# Nanobody swaps against an archaeal thioredoxin

The target is thioredoxin from Archaea: MIKLTKRNFEQVVENSQKPVVVIFAGEWCPDCNAIYPYFQHLEETYGEEITFARAHVTKEKEFWPRKFDFQYIPTFIFFKDGTIWKKFRDEGDIERIEEVIKQVIDRE

The starting nanobody, numbered sequentially along its chain: EVQLVESGGGQVETGGSLRLSCQASGSDSSKYNYAWFRQRPGKEREFVATILARTGTTTYGSSVKGRFTISRDNAKSTVYLQMNSLKPEDTAVYYCYAFRSGSKSWGQGTQVTVSS

In silico complex, binder last:
């Protein structure tokens, strides 16, 4: 899984030839830790058709939450053609993420 | 919100088995996702296993995969962790964790000690 940073954001997200799904997560996030293996398993299944990335969010740094307008982690954002296709704002309905993956790759 | 009480911890020899229980009380307990975490001596709390509410999908930490099984019984509002082939490095306080969009709860933990 790609580690998303400010430095590689353009290459990973904006220049991607495939849809991109990003998990925004942090160290002090039990929810993130509890779902991370599920997210990795989805990468094993769908990784040829969608790029998986993770971005690290800390309490002191608001770059990602301000850029993408979210308040809670984990947050999932789907990008297609460099723009936001779908965002799970602050609710973290993890079980629907596979449904959204199927939608974004099916609608090519 | 849910409240969680773990039980089933204790002392067991290497190669043995234990079954942990996590009793959930509160409205909508069946709609929560559940996980087990553990804190080994001198270590940070680490992920063990998750069971998702809607699909029942389970996932495991790499150190316990193939040895531990998470399960739930919604009729009893109970989540289980079956621990087999226990090793001394499995010695830890095991915590039940419930999470749902915007809501979370921890249990107080149960001690598991695996002797050589």
């Amino acid at each position: 899984m790609i580690k998303l940073t400010k430095r590689n954001f353009e290459q990973v997200v904006e220049n991607s030839q495939k849809p991109v799904v990003v998990i925004f997560a942090g160290e002090w996030c039990p929810d993130c830790n509890a779902i991370y293996p599920y997210f990795q398993h989805l990468e094993e299944t769908y990784g040829e058709e969608i790029t998986f990335a993770r971005a690290h969010v800390t309490k002191e740094k608001e770059f990602w939450p301000r850029k993408f307008d979210f308040q809670y982690i984990p947050t999932f954002i789907f990008f297609k053609d460099g723009t936001i296709w779908k965002k799970f704002r602050d609710e973290g309905d993890i079980e629907r993420i596979e449904e959204v993956i199927k939608q974004v790759i099916d609608r090519e | 919100e849910v409240q969680l009480v773990e039980s089933g911890g204790g002392q067991v020899e290497t190669g043995g088995s234990l079954r942990l229980s996590c009793q959930a009380s509160g409205s909508d307990s069946s709609k929560y996702n559940y996980a087990w975490f553990r804190q080994r001596p001198g270590k940070e709390r680490e992920f063990v296993a998750t069971i998702l509410a809607r699909t029942g999908t389970t996932t495991y930490g790499s150190s316990v995969k193939g040895r531990f099984t998470i399960s739930r019984d919604n009729a009893k509002s109970t989540v289980y962790l079956q621990m087999n082939s226990l090793k001394p490095e499995d010695t830890a306080v095991y915590y039940c964790y419930a999470f749902r969009s915007g809501s979370k709860s921890w249990g107080q933990g149960t001690q598991v000690t695996v002797s050589s």

All structures and binding effects described here are predicted by computation rather than measured in a laboratory.

## 1. T55N/Y97K

The binder's Thr55, in CDR2, lies against target Glu95 and hydrogen-bonds to it through backbone and side chain. Its Tyr97, in CDR3, rests on target Pro30 and Asp31 and hydrogen-bonds to the latter. How does T55N/Y97K compare with the parent, meaning the best design so far, here the starting nanobody?

It underperforms in silico, and neither swap is kept. Lys97 forms salt bridges with target Asp31 and Glu91, and other CDR3 contacts shift, with binder Lys104 also reaching Asp31. Asn55, however, lets go of Glu95 and only grazes target Tyr38. The new charge pairs apparently cannot repay the lost packing and hydrogen bonds, though this design does not separate the swaps.

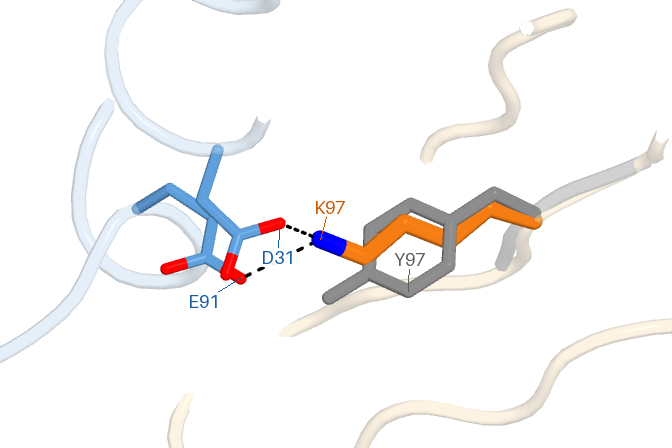
Y97K near target Asp31 and Glu91, with the parent laid onto the new pose, the old side chain gray, the new one orange and target residues blue. Each close-up shows one of several predicted models, with close polar atoms joined by dashes; the description keeps to bonds found in a majority of the models.

## 2. L52R

Leu52, in the binder's CDR2, nestles against Tyr38, Ile94 and Glu95, all in target helices. What happens when it becomes arginine?

Predicted affinity decreases sharply, so Leu52 stays. The complex cannot be modelled reliably, which leaves the arginine's contacts unknown. A long, charged side chain is probably hard to fit into a largely nonpolar site, where it would have to shed bound water.

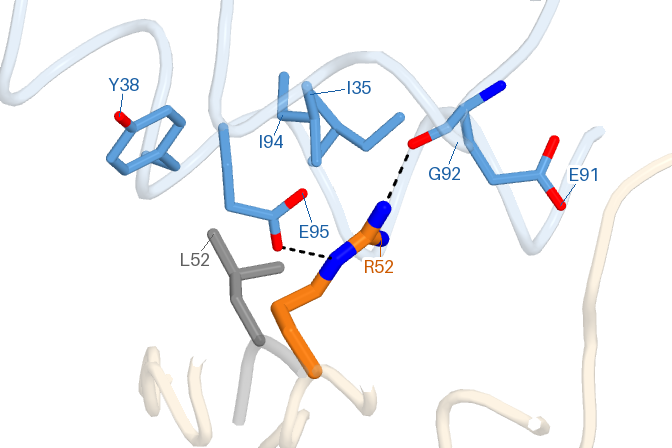
L52R with target Ile35, Tyr38, Glu91, Gly92, Ile94 and Glu95.

## 3. Y97A

The binder's Tyr97 covers Pro30 and Asp31 in a target helix and hydrogen-bonds to the aspartate. What does trimming it to alanine do?

The design underperforms by a wide margin in silico and is dropped. No dependable binding position emerges. Alanine removes ring and hydroxyl together, so the side chain seems important, but this swap cannot show which part matters.

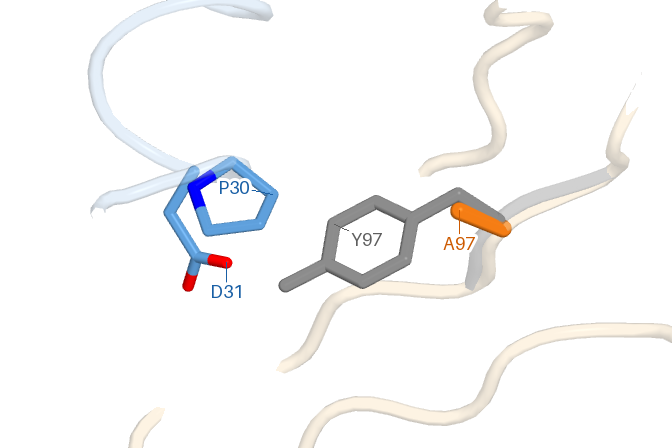
Y97A laid onto the parent's pose, beside target Pro30 and Asp31.

## 4. Y97R

Binder Tyr97 meets target Pro30 and the acidic Asp31 with an uncharged ring. How does a positively charged arginine fare there?

Predicted affinity decreases, and the parent keeps its tyrosine. Arg97 and binder Lys104 form salt bridges with Asp31, but position 97 no longer covers Pro30. In the binder's framework, Phe37 loses contact with target Asn33, and Phe47 with target Pro37. Close packing along this helix appears to be worth more than added charge pairing.

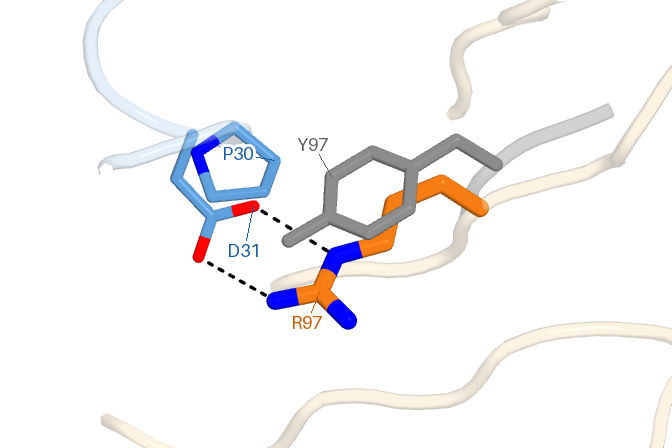
Y97R beside target Pro30 and Asp31.

## 5. F99I

Phe99, in the binder's CDR3, presses against target Asp31, Ala34 and Ile35. What follows from a swap to isoleucine, another hydrophobic residue?

There is a large decrease in predicted affinity, and Phe99 is retained. The modelled placement is too uncertain to give contacts. Hydrophobicity alone seems insufficient, perhaps because a shorter, branched side chain cannot span the surface that a flat ring covers.

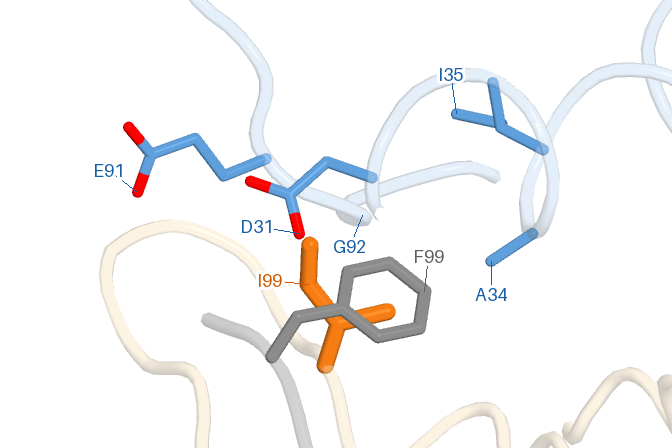
F99I with target Asp31, Ala34, Ile35, Glu91 and Gly92.

## 6. Y97K

The parent's Tyr97 still sits on target Pro30 and Asp31, hydrogen-bonded to the latter. What does lysine do here when binder Thr55 is left alone?

This design underperforms badly in silico, has no trustworthy docked arrangement and is discarded. As with alanine and arginine, loss of the ring's packing is the likely cause. The same swap does less harm alongside T55N in design 1, a difference the contacts do not explain.

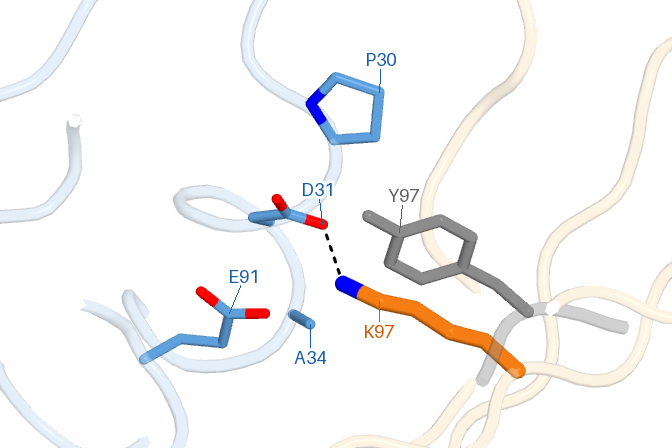
Y97K with target Pro30, Asp31, Ala34 and Glu91.

## 7. L52V/T59A

In the binder's CDR2, Leu52 contacts target Tyr38, Ile94 and Glu95, while Thr59 leans on target Pro37 and Tyr38. What is the effect of shortening both side chains?

Predicted affinity decreases steeply, and the parent stands. The binder cannot be placed with any certainty. Both swaps remove atoms from around target Tyr38 and may leave it poorly covered, but their separate shares of the loss are unknown.

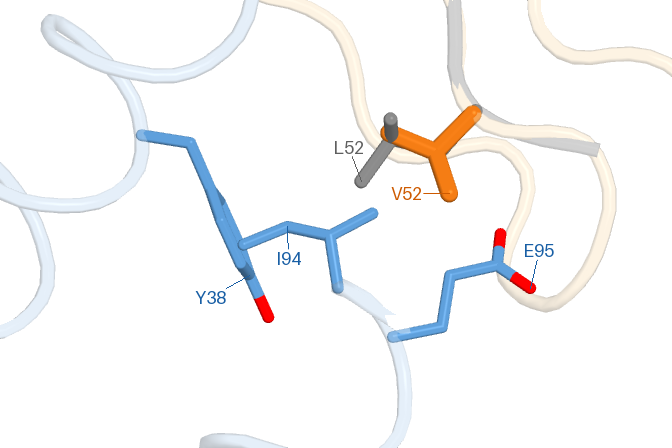
L52V laid onto the parent's pose, with target Tyr38, Ile94 and Glu95.

## 8. L52Q

Binder Leu52 presents a nonpolar tip to target Tyr38, Ile94 and Glu95. How does glutamine, of similar size but polar, compare?

It falls far behind, underperforming the parent in silico, and is not carried forward. Again there is no reliable complex to inspect. An amide needs hydrogen-bond partners that this patch may not supply, which suggests that the trouble with arginine goes beyond size and charge.

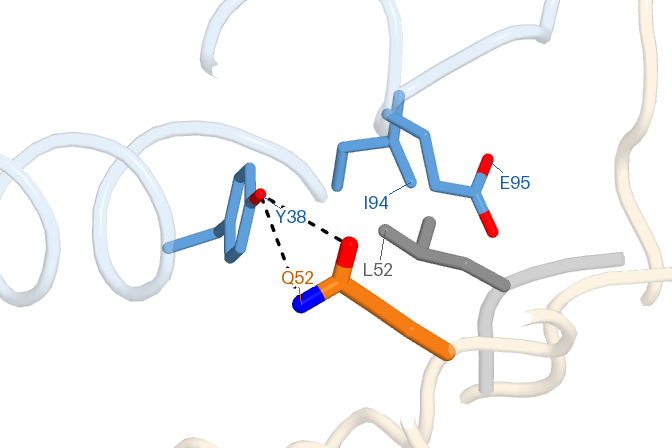
L52Q with target Tyr38, Ile94 and Glu95.

## 9. A53R

Ala53, in the binder's CDR2, only brushes target Glu95. What does an arginine do in this acidic neighbourhood?

Predicted affinity is essentially unchanged, so the parent keeps Ala53. Arg53 does reach target Asp93 to make a salt bridge. At the edge of an interface, competition from water and the cost of ordering a flexible side chain may cancel such a gain.

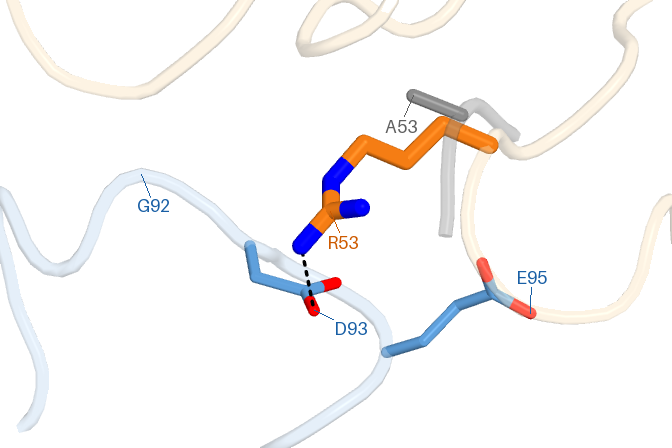
A53R near target Gly92, Asp93 and Glu95.

## 10. F99N

The ring of binder Phe99 lies across target Asp31, Ala34 and Ile35. How does the design respond to asparagine in its place?

Its predicted affinity decreases greatly, and the swap is rejected. No convincing bound structure is found. Asparagine is small and polar, probably a poor partner for Ala34 and Ile35. Together with the isoleucine result, this points to a need for a large, flat side chain.

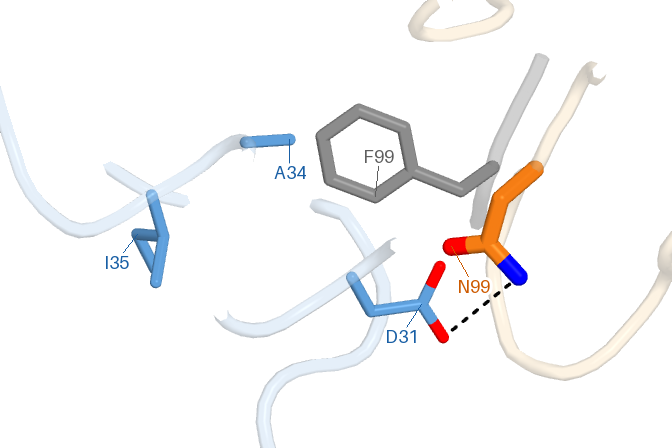
F99N with target Asp31, Ala34 and Ile35.

## 11. L52I

Leu52 of the binder fits against target Tyr38, Ile94 and Glu95. What happens with its isomer, isoleucine?

The design underperforms in silico, so leucine remains. Ile52 touches the same target residues, but binder Arg54 and Thr55 lose their hydrogen bonds to Glu95. Branching closer to the backbone probably nudges CDR2 out of position. A swap can thus preserve its own contacts while disturbing those of its neighbours.

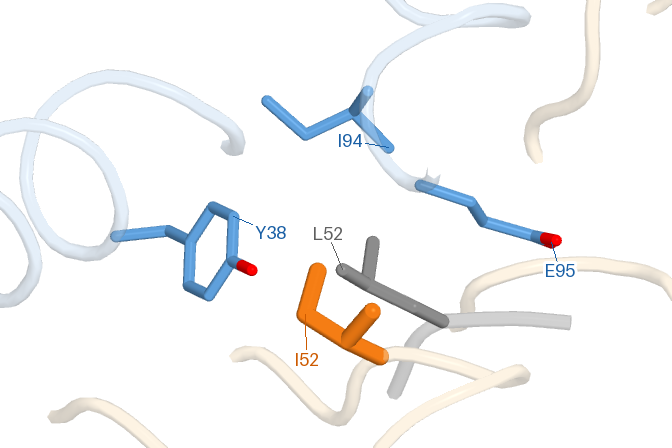
L52I with target Tyr38, Ile94 and Glu95.

## 12. A53N/G56R

Ala53 and Gly56, in the binder's CDR2, make only glancing contact with target Glu95. What comes of placing larger, polar residues at both?

The design performs about level with the parent in silico, and neither swap is adopted. Asn53 and Arg56 still just skim Glu95, and the arginine forms no salt bridge. These positions seem tolerant because they contribute little to the interface.

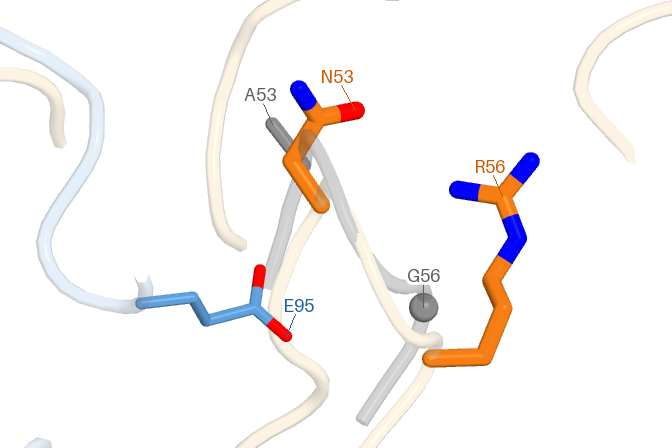
A53N/G56R near target Glu95.

## 13. Y97F

Binder Tyr97 sets its ring on target Pro30 and Asp31 and offers its hydroxyl to Asp31. What happens when only the hydroxyl is removed?

Predicted affinity holds roughly steady, and the parent retains Tyr97. Phe97 keeps the packing and loses the hydrogen bond, while binder Lys104 gains a salt bridge with Asp31 that may compensate. Set beside alanine, arginine and lysine, this suggests that the aromatic ring is the valuable part.

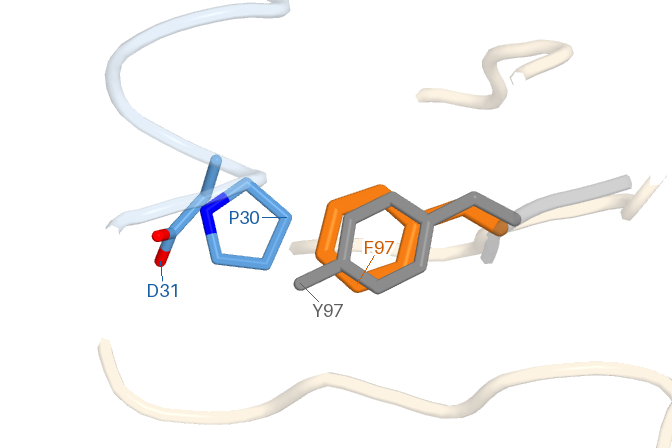
Y97F beside target Pro30 and Asp31.

## 14. T55S/T57I

In the binder's CDR2, Thr55 rests against target Glu95 and hydrogen-bonds to it, and Thr57 lies against target Tyr38. How do a smaller serine and a more hydrophobic isoleucine fare together?

The design outperforms the parent in silico and replaces it, so both swaps are carried forward. Ser55 keeps the hydrogen bonds to Glu95 with less packing. Ile57 only grazes Tyr38, and binder Thr59 loses its contact with that ring. In CDR3, binder Arg100 now lies against target Gly92 and hydrogen-bonds to its backbone. The gain may come from a subtle reseating of the binder, and neither swap can be credited alone.

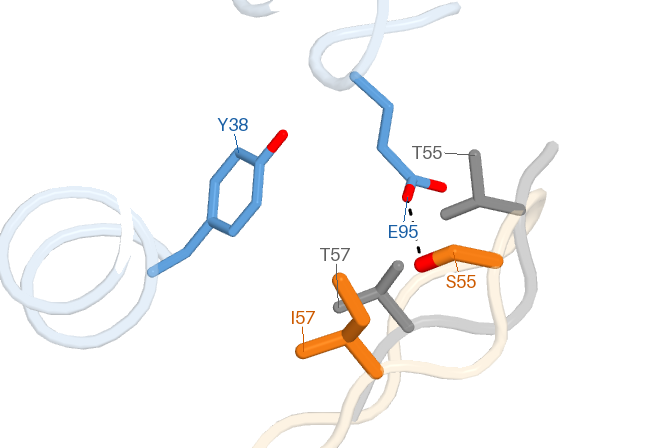
T55S/T57I with target Tyr38 and Glu95.

## 15. R54H/S55K

The parent's Arg54, in CDR2, forms salt bridges with target Asp93 and Glu99, and lies against target Glu95, to which its backbone hydrogen-bonds. Binder Ser55 also hydrogen-bonds to Glu95. What do histidine and lysine do in their places?

Predicted affinity decreases, and Arg54 and Ser55 stay. His54 retains only packing against Glu95, which Lys55 scarcely reaches. Nearby packing shifts, and binder Arg100 loses its hold on target Gly92. Positive charge alone apparently cannot replace well-placed salt bridges and hydrogen bonds, although either swap could be responsible.

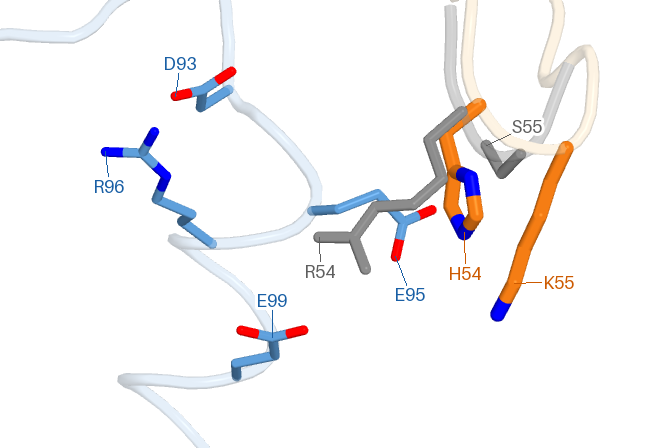
R54H/S55K with target Asp93, Glu95, Arg96 and Glu99.

## 16. G102S

Gly102, in the binder's CDR3, has no lasting contact with the target. What is the effect of a serine here?

Predicted affinity increases, and G102S joins the parent. Ser102 makes no persistent contact either, so the contacts do not explain the gain. Serine might limit the loop's flexibility, but that is conjecture.

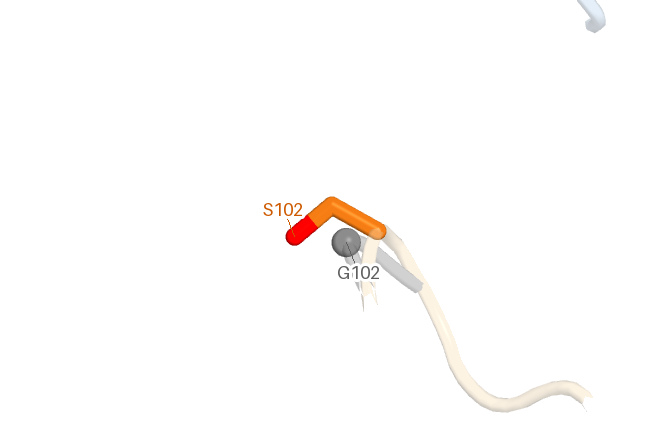
G102S, with no target residue close enough to be drawn.

## 17. S101G

In the current parent, CDR3 residue Ser101 hydrogen-bonds to Asp90 and to the backbone of Gly92, both in a target loop. What happens when it becomes glycine?

This design outperforms the parent in silico, and the swap is kept. Gly101 hydrogen-bonds to Asp90 through its own backbone. The bond to Gly92 disappears, as does a contact between binder Glu44 and target Trp28. Glycine's conformational freedom may let the main chain approach Asp90 with less strain.

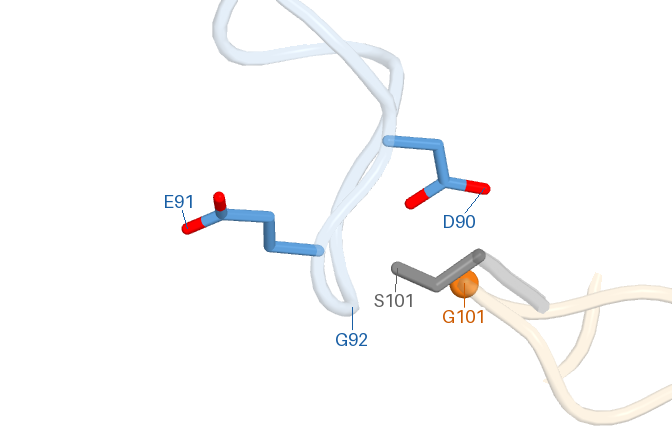
S101G with target Asp90, Glu91 and Gly92.

## What this target wants from a binder

The best design is number 17, carrying T55S/T57I/S101G/G102S. It far outperforms the starting nanobody in silico, and its interface is predicted with confidence.

Its sequence: EVQLVESGGGQVETGGSLRLSCQASGSDSSKYNYAWFRQRPGKEREFVATILARSGITTYGSSVKGRFTISRDNAKSTVYLQMNSLKPEDTAVYYCYAFRGSSKSWGQGTQVTVSS

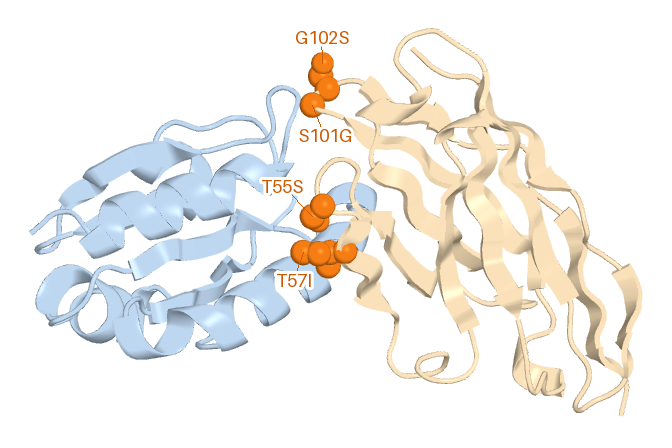
The whole final complex, with the target pale blue, the binder pale orange and the side chains that differ from the start as orange spheres.

Along the target's helical surface from Pro30 to Tyr38, the predictions favor aromatic packing. Binder position 97 does best with tyrosine or phenylalanine over Pro30 and Asp31, and position 99 with phenylalanine against Asp31 and Ala34. The binder's framework residues Phe37, Phe47 and Trp106 extend this surface, while its Thr50 hydrogen-bonds to the Ala34 backbone and its Lys104 pairs with Asp31, though no swap tests these roles.

Between target Tyr38 and Glu95, leucine is favored at binder position 52 over every alternative tried. The target's acidic Asp93, Glu95 and Glu99 appear best served by arginine at binder position 54 and a small hydroxyl side chain at 55, with serine there accompanied by Ile57. In CDR3, the predictions favor Gly101 and Ser102, in an arrangement where the binder's backbone meets target Asp90 and its Arg100 rests on target Gly92.

The predictions argue against trading the rings at binder positions 97 and 99 for small, branched or charged side chains, altering the shape or polarity of Leu52, or breaking the hydrogen bonds to target Glu95. Extra positive charge at binder positions 53 and 56 brings no predicted gain, and new salt bridges do not appear to make up for lost aromatic packing.